# Designing a minibinder against a DUF1579 domain-containing protein

The target is a DUF1579 domain-containing protein.

Target sequence: MKTLLANGPSNLYATEMEQFGRLAGHWATRITYYPTDGSPARHVSGEWEFGYALEGRAVLDVWRWPGREELLASGRAPDQECGLCVRIWDPRLQLWRFTFHGTAHGDLVHMYARQIDDEIVMERAAGGDLVRWTFTDITAAAFHWRNERSTDGGHTWRLDQEADARRREATQEPG

Starting binder sequence: MALVRVTVRYNPIDADGNISDELQEVTLEVSEEDAEALRRVQDVPEEQRQEDPALTSFAAAHVQRDAVKAARR

The two are predicted to dock like this:
């Protein structure tokens, strides 16, 4: 029985599941963080892996930096992020439900998401602010991602973080 | 592009991300598509909405957008 991991989307909502499910696979990421305290932008390299789960009713992903190879080579991890995301299409609400569990700092984040045209837009309220994560320029080989914040109800947006993702080929074997 | 009115009952989210116990009611002017989405959220029982940060956040985000639009007029 393959309840935890699945090879593809559920037949019930295959079109909707493919909105995030098309990202299934392994991605190399270049991540840029833009501090608000005047510090220089920080660049890190990471990994992002998406897959179907729960009989094709969920898309899971793992976001991490540094990547596993870099971490093993360095012998230390002075700073890092690592987390599991669960993305579930809710057909009653016509929305994606999203939860991120980060292990580095005990993070817990909930958002909702919708595909709008060719982009996937995720959003949450954060006190009087709005936070938006967007997936853009999505192709079979690459996509771009942004983490933005608005303090004026969505009129203007500050870029806090972004990533460029390149799909890694499945033909490489570790051993 | 017509705006429609929808009344939303929700629990506000504070700056630390905590869901308030104080239920609030706000009337918003939103697109027809957003109104339909908000009505779907409102059909979820209140107790379940209070325990679901994504649903609470969806309502709160629309309240924040409407408040800024009103203030900028």
């Amino acid at each position: 029985m393959k309840t935890l991991l699945a090879n593809g989307p559920s037949n019930l909502y295959a079109t909707e599941m493919e909105q995030f499910g098309r990202l299934a696979g392994h991605w190399a990421t270049r991540i840029t963080y833009y501090p608000t305290d005047g510090s220089p932008a920080r660049h890190v390299s990471g990994e992002w892996e998406f897959g179907y789960a729960l009989e094709g009713r969920a898309v899971l992903d793992v976001w991490r930096w540094p990547g596993r190879e870099e971490l093993l080579a360095s012998g230390r991890a002075p700073d890092q992020e690592c987390g599991l995301c669960v993305r579930i299409w809710d057909p009653r609400l016509q929305l994606w439900r999203f939860t991120f569990h980060g292990t580095a700092h005990g993070d817990l984040v909930h958002m909702y998401a919708r595909q709008i045209d060719d982009e996937i837009v995720m959003e949450r309220a954060a006190g009087g602010d709005l936070v938006r994560w967007t997936f853009t320029d999505i192709t079979a080989a690459a996509f771009h991602w942004r983490n933005e914040r608005s303090t004026d109800g969505g009129h203007t947006w500050r870029l806090d973080q972004e990533a460029d993702a390149r799909r890694r080929e499945a033909t490489q074997e570790p051993g | 592009m017509a705006l429609v009115r929808v009344t939303v009952r929700y629990n506000p989210i504070d700056a630390d991300g905590n869901i308030s116990d104080e239920l609030q009611e706000v009337t918003l002017e939103v697109s027809e598509e957003d109104a339909e989405a908000l009505r779907r959220v409102q059909d979820v029982p209140e107790e379940q909405r209070q325990e679901d940060p994504a649903l609470t956040s969806f309502a709160a985000a629309h309240v924040q957008r409407d408040a800024v639009k009103a203030a900028r007029r």

All structures here are modeled, and the effects on binding are estimates drawn from them that no experiment has checked.

## The binder's helices, strand and loops

What happens when the starting binder takes D43W in helix 1 together with A60D, V68I and R72K in helix 3?

Predicted binding is weaker, so the starting design remains the parent sequence, the one each new trial builds on. In the parent, V68 rests against target D152 and G153, R72 hydrogen-bonds to target H155, A60 grazes target A125, and D43 has no steady partner. The variant cannot be placed reliably on the target, and none of the four mutations can be singled out.

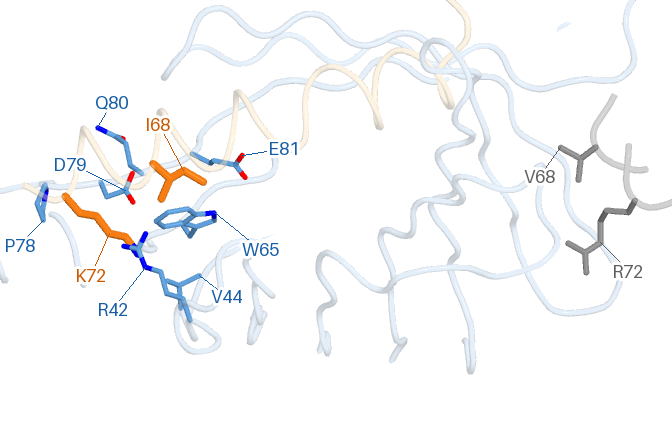
R72K and V68I, overlaid on the parent's pose, are shown with target residues including R42, W65 and D79, with old side chains gray, new ones orange and the target's blue. Throughout, dashed lines are the polar contacts of just the one model drawn; the discussion ignores those that don't recur across predictions.

How does V6A, in the binder's first strand, affect the design?

Predicted binding is about the same, and the parent sequence is kept. Neither valine nor alanine makes steady contact with the target here. Elsewhere, binder L55 loses its packing against target R97 at no evident cost.

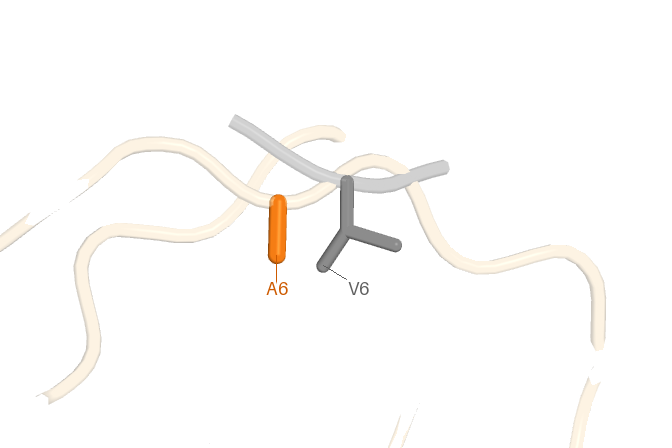
V6A is shown with no target residue close enough to draw.

What comes of pairing two loop mutations, I13W and V44A?

The pair gives weaker predicted binding and is dropped. Binder I13 only brushes target A125 and G127, as V44 does target R92 and L93. With no dependable model of the new complex, crowding by tryptophan and the loss of valine's nonpolar surface both remain possible causes.

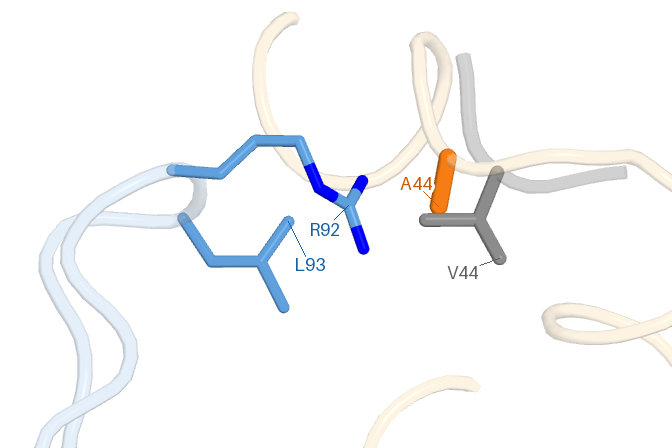
V44A is shown beside target R92 and L93.

## In and around the start of helix 3

Binder D52 sits in the loop just before helix 3. What does D52I do?

It makes predicted binding weaker, and aspartate stays. D52 forms a salt bridge with target R97, whereas isoleucine offers neither charge nor side-chain hydrogen bonds. The variant's position on the target is uncertain, but a reasonable inference is that this site prefers a polar group.

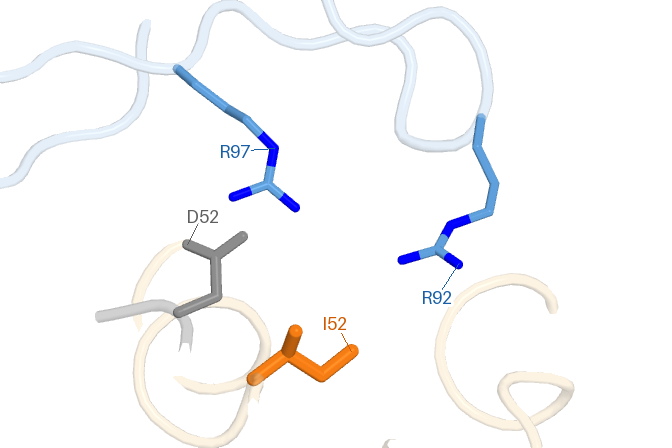
D52I is shown with target R92 and R97.

How does the binder fare with R40Q in helix 1 and F58H in helix 3?

Its predicted binding is weaker, so neither is kept. In the parent sequence, R40 lies against target L93 and Q94, and F58 against target L95 and Y112. Glutamine is shorter than arginine, and histidine is smaller and more polar than phenylalanine. Either could erode that packing, though the new contacts cannot be established.

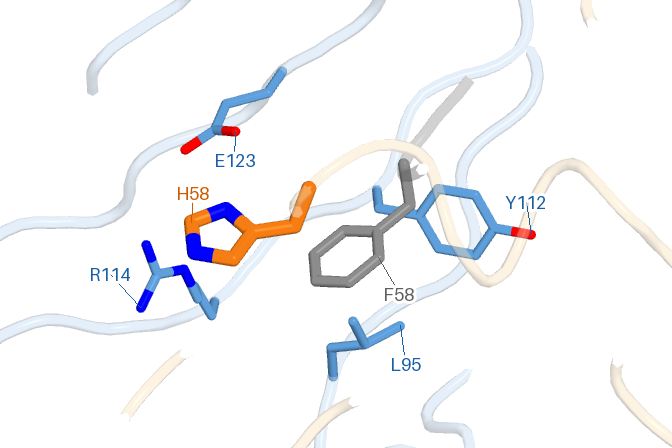
F58H is shown among target L95, Y112, R114 and E123.

What about P53D, at the start of helix 3?

Predicted binding becomes weaker, and proline is retained. Its ring packs against target H110. Aspartate replaces that rigid, nonpolar surface with a charge, which may spoil the contact or alter the local backbone. No trustworthy bound structure emerges to distinguish the two.

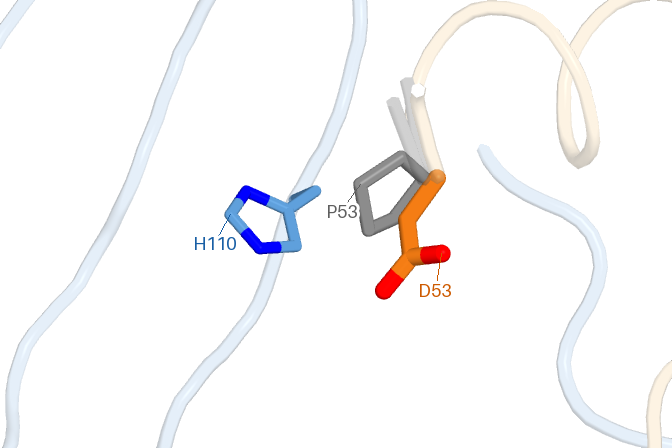
P53D is shown next to target H110.

Suppose the loop mutations D14Y, A15M and D52E come with R72H in helix 3. What follows?

The result is weaker predicted binding, and the set is discarded. The parent has a backbone hydrogen bond from D14 to target G127, which A15 also skims, while D52 pairs with target R97 and R72 with target H155. Glutamate keeps the charge at 52 but lengthens its reach. With three other mutations and an unresolved binding mode, its own effect is unknown.

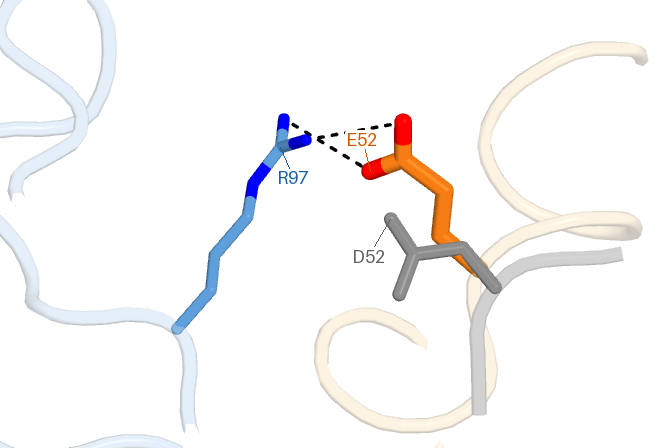
D52E is shown with target R97.

What is the effect of P53Y with F58T, both in helix 3?

Predicted binding is weaker than for the parent sequence, which stands. A bulky ring replaces the compact proline at target H110, while a small polar side chain replaces the ring at target L95 and Y112. Either could upset the fit, but the modeled complex is too uncertain to say.

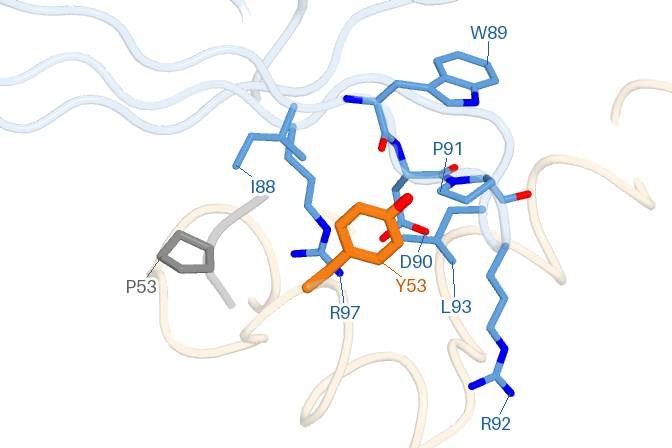
P53Y, overlaid on the parent's pose, is shown with target residues including W89, R92, L93 and R97.

What does the loop mutation V44A do on its own?

It leaves predicted binding weaker, so valine stays. V44A is thus unfavorable even without I13W. Valine's faint contact with target R92 and L93 does not readily explain this, and the variant has no reliable placement to inspect.

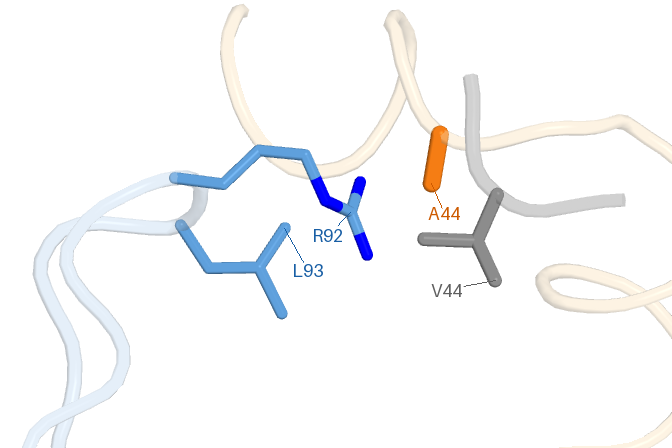
The single mutation V44A is shown near target R92 and L93.

## Along helix 3 and its neighbors

How does the binder respond to A54S, L55F, A61V and R65Q, all in helix 3?

Predicted binding is weaker, and all four are left behind. In the parent, L55 packs against target L93 and R97, and R65 forms a salt bridge with target E123 while leaning on target L130. Both alanines lightly touch the surface around target Y112. Removing a charge and enlarging three side chains could each be costly, though the variant's contacts are undetermined.

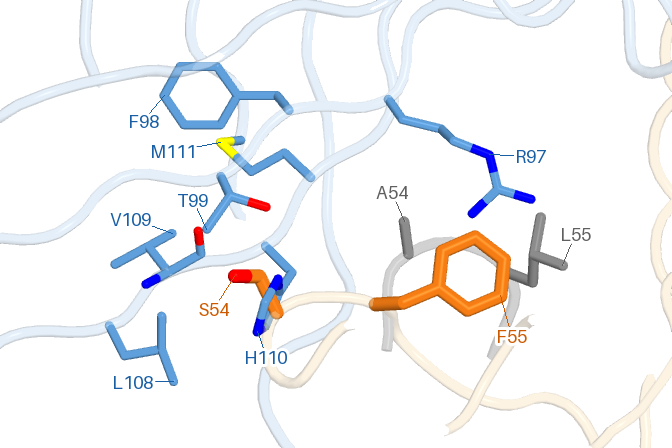
L55F and A54S, overlaid on the parent's pose, are shown with target residues including R97, H110 and M111.

And if A61V is paired instead with D34G in helix 1?

This trial also yields weaker predicted binding, with no change of parent. Glycine cannot keep the salt bridge from binder D34 to target R114, and it tends to loosen helices. Valine may crowd target Y112, E123, A125 and L130, which A61 just reaches. The model settles on no clear arrangement, and neither mutation is isolated.

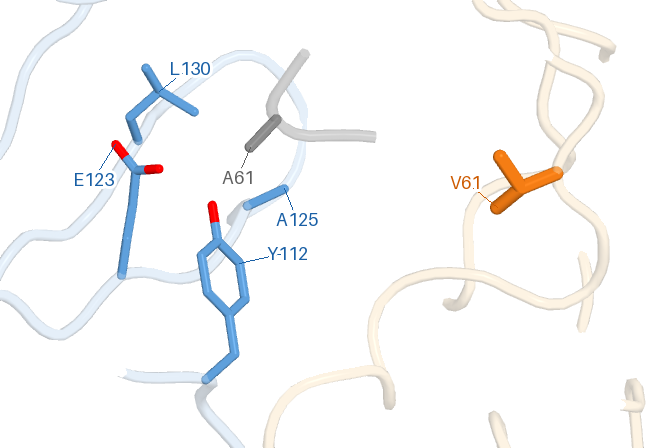
A61V, overlaid on the parent's pose, is shown with target Y112, E123, A125 and L130.

What does V68T do, farther along helix 3?

Predicted binding is essentially unchanged, and the parent sequence keeps valine. Threonine has nearly the same branched shape and rests on the same target residues, D152 and G153. Exchanging a methyl for a hydroxyl appears to matter little here.

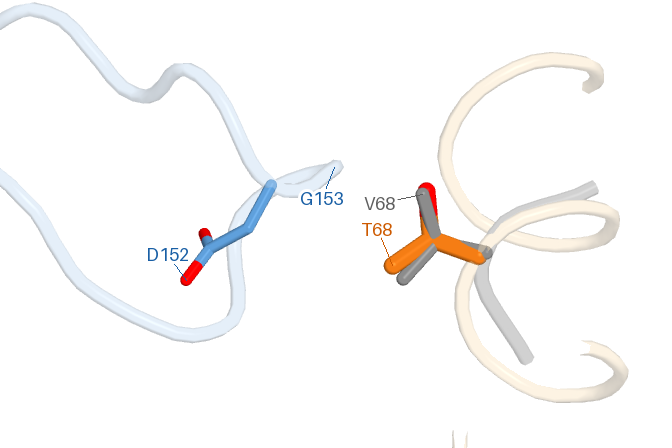
V68T is shown against target D152 and G153.

How do A15E in a loop and A54G in helix 3 change the design?

Predicted binding is much stronger, and this variant becomes the parent sequence. The mutated residues still make only glancing contacts: E15 reaches target G128 as well as G127, and G54 reaches target H110 as well as M111 and Y112.

The larger changes lie elsewhere. Binder D52 trades its salt bridge with target R97 for a hydrogen bond and packing with target Y112, and binder E33 meets target I116. Binder L55 and F58 lose their packing against target R97 and Y112, respectively. Removing the methyl at 54 may let the helix seat differently, but the credit cannot be divided between the two mutations.

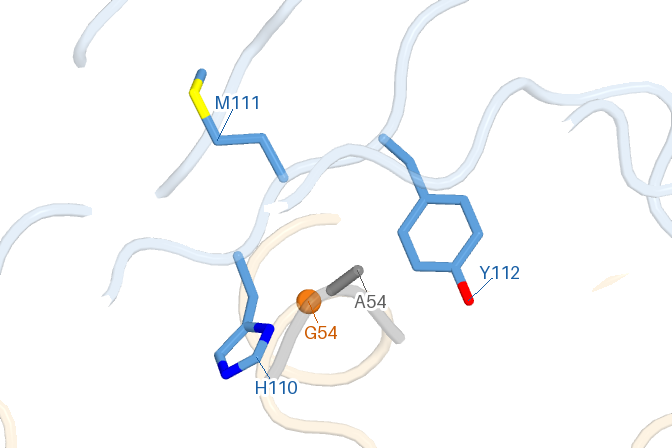
A54G is shown beside target H110, M111 and Y112.

From this parent sequence, what does V68A do?

It gives stronger predicted binding and is carried forward. In this parent, V68 no longer has a steady target contact. Alanine packs against target G153, and binder R72 gains a hydrogen bond to the backbone of target D152. A smaller side chain that favors helices may let this end nestle closer, consistent with the earlier lack of gain from valine-sized threonine.

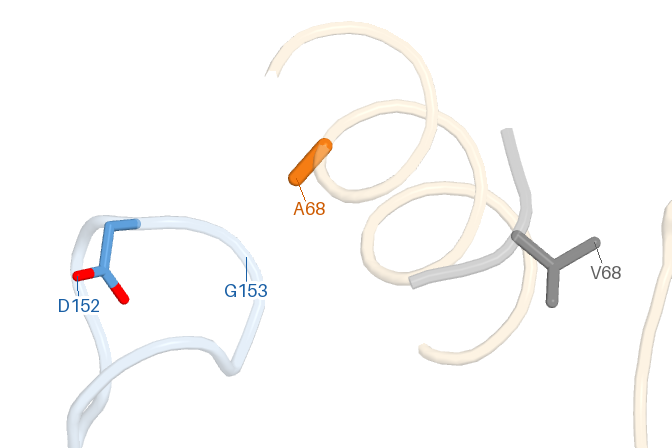
V68A is shown with target D152 and G153, with the old binder overlaid on the new pose.

What results from V44S in the loop after helix 1, combined with S57G in helix 3?

Predicted binding is much weaker, and both are rejected. The parent's V44 now packs against target L93, while S57 lies against target R124 and hydrogen-bonds to the backbone of target A125. Serine at 44 offers less nonpolar surface, echoing V44A, and glycine at 57 removes a side chain and adds flexibility. Both may contribute, but no credible bound model is available.

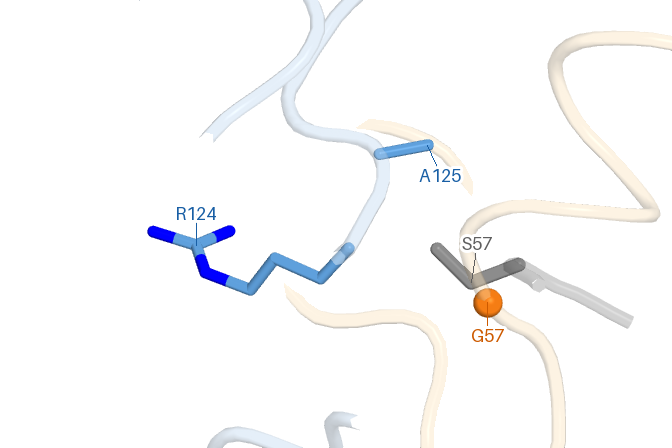
S57G is shown with target R124 and A125.

What do Q64L and A70R, both in helix 3, do together?

They make predicted binding much weaker, so the parent sequence holds. Binder Q64 skims the target loop around G127 and G128, while A70 has no lasting target contact. Leucine lacks an amide that could engage exposed loop backbone. Still, these light contacts hardly explain so large a loss, and the variant's placement is unclear.

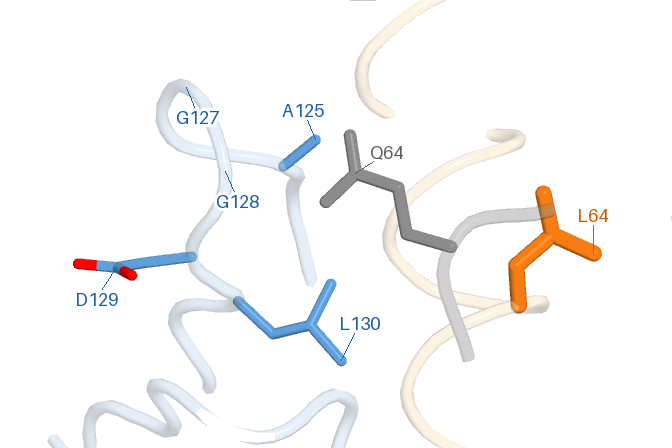
Q64L, overlaid on the parent's pose, is shown with target A125, G127, G128, D129 and L130.

## The target's strands and adjoining loops

What happens with A2K near the binder's N terminus, A37V in helix 1, Q48E in helix 2 and F58Y in helix 3?

Predicted binding is stronger, and all four enter the parent sequence. Where A37 only grazes target R114, V37 packs against it and target L95. E48 turns a faint contact with target R92 into a salt bridge. Y58 keeps phenylalanine's contact with target L95, adds packing against target Y112 and E123, and hydrogen-bonds to target R114. Binder R65 also gains packing against target L130, while position 2 makes no steady contact before or after.

Tyrosine's ring and hydroxyl seem suited to a patch that mixes nonpolar and charged groups, although this trial isolates none of the mutations.

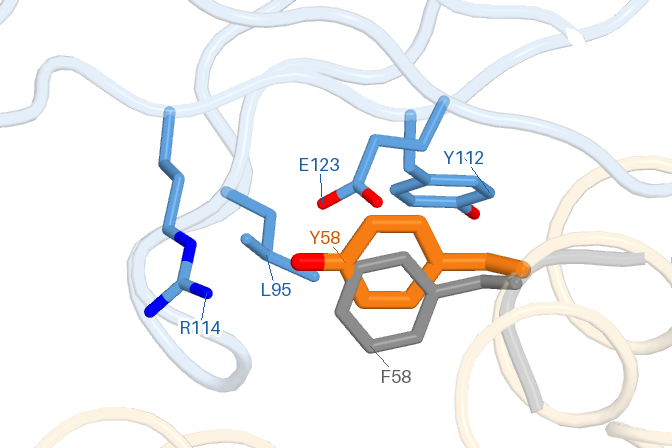
F58Y is shown among target L95, Y112, R114 and E123.

How does Q64L fare alongside the loop mutation N11W?

Predicted binding is much weaker, and neither is adopted. Binder position 11 has no steady target contact in either form. Q64 hydrogen-bonds to the backbone of target G127 and packs against target L130. Leucine keeps that packing and adds target G128, but loses the hydrogen bond. Two large losses involving Q64L suggest that the amide matters, though it is never changed alone.

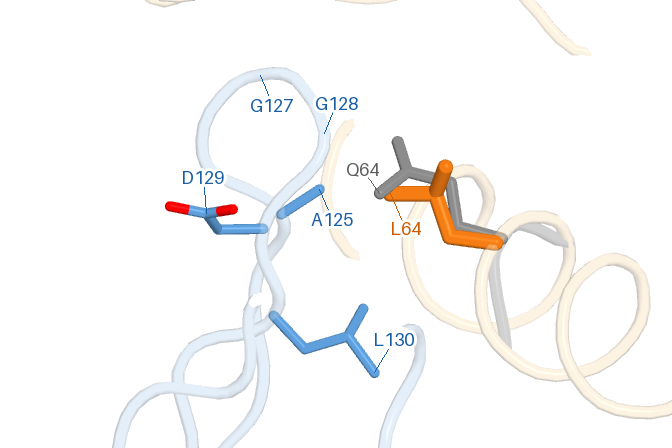
Q64L is shown with target A125, G127, G128, D129 and L130.

## The whole interface

The best design carries A2K, A15E, A37V, Q48E, A54G, F58Y and V68A, and its predicted binding is much stronger than that of the starting binder.

Final sequence: MKLVRVTVRYNPIDEDGNISDELQEVTLEVSEEDAEVLRRVQDVPEEERQEDPGLTSYAAAHVQRDAAKAARR

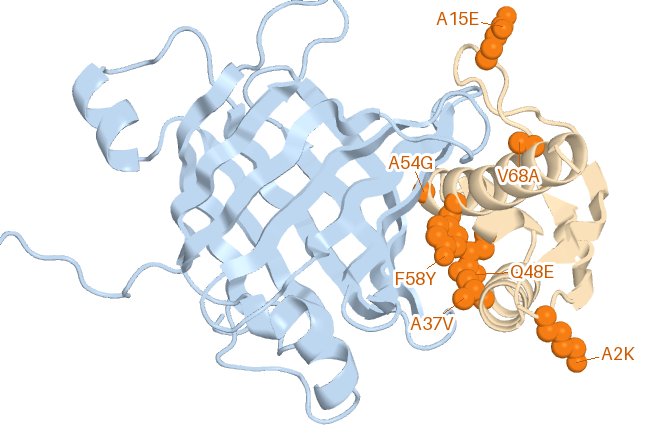
The final complex is shown with the target pale blue, the binder pale orange and the side chains that differ from the start as orange spheres.

The predictions favor a binder that covers target L93, L95 and Y112 with nonpolar surface, supplied by V37, V44, L55 and the ring of Y58, with P53 against target H110. Complementary charges surround this patch: acidic D34 and E48 face target R114 and R92, and basic R65 faces target E123. A polar D52 hydrogen-bonds to target Y112, while binder R40, S57, Q64 and R72 bond to the target backbone at L93, A125, G127 and D152, respectively.

Small residues appear to suit binder positions 54, 61 and 68, though only the gain from alanine at 68 is isolated. The predictions argue directly against alanine at 44, isoleucine at 52 and aspartate at 53. Less certainly, because those mutations come in combinations, they also disfavor glycine at 57, a smaller polar residue at 58, valine at 61 and leucine at 64.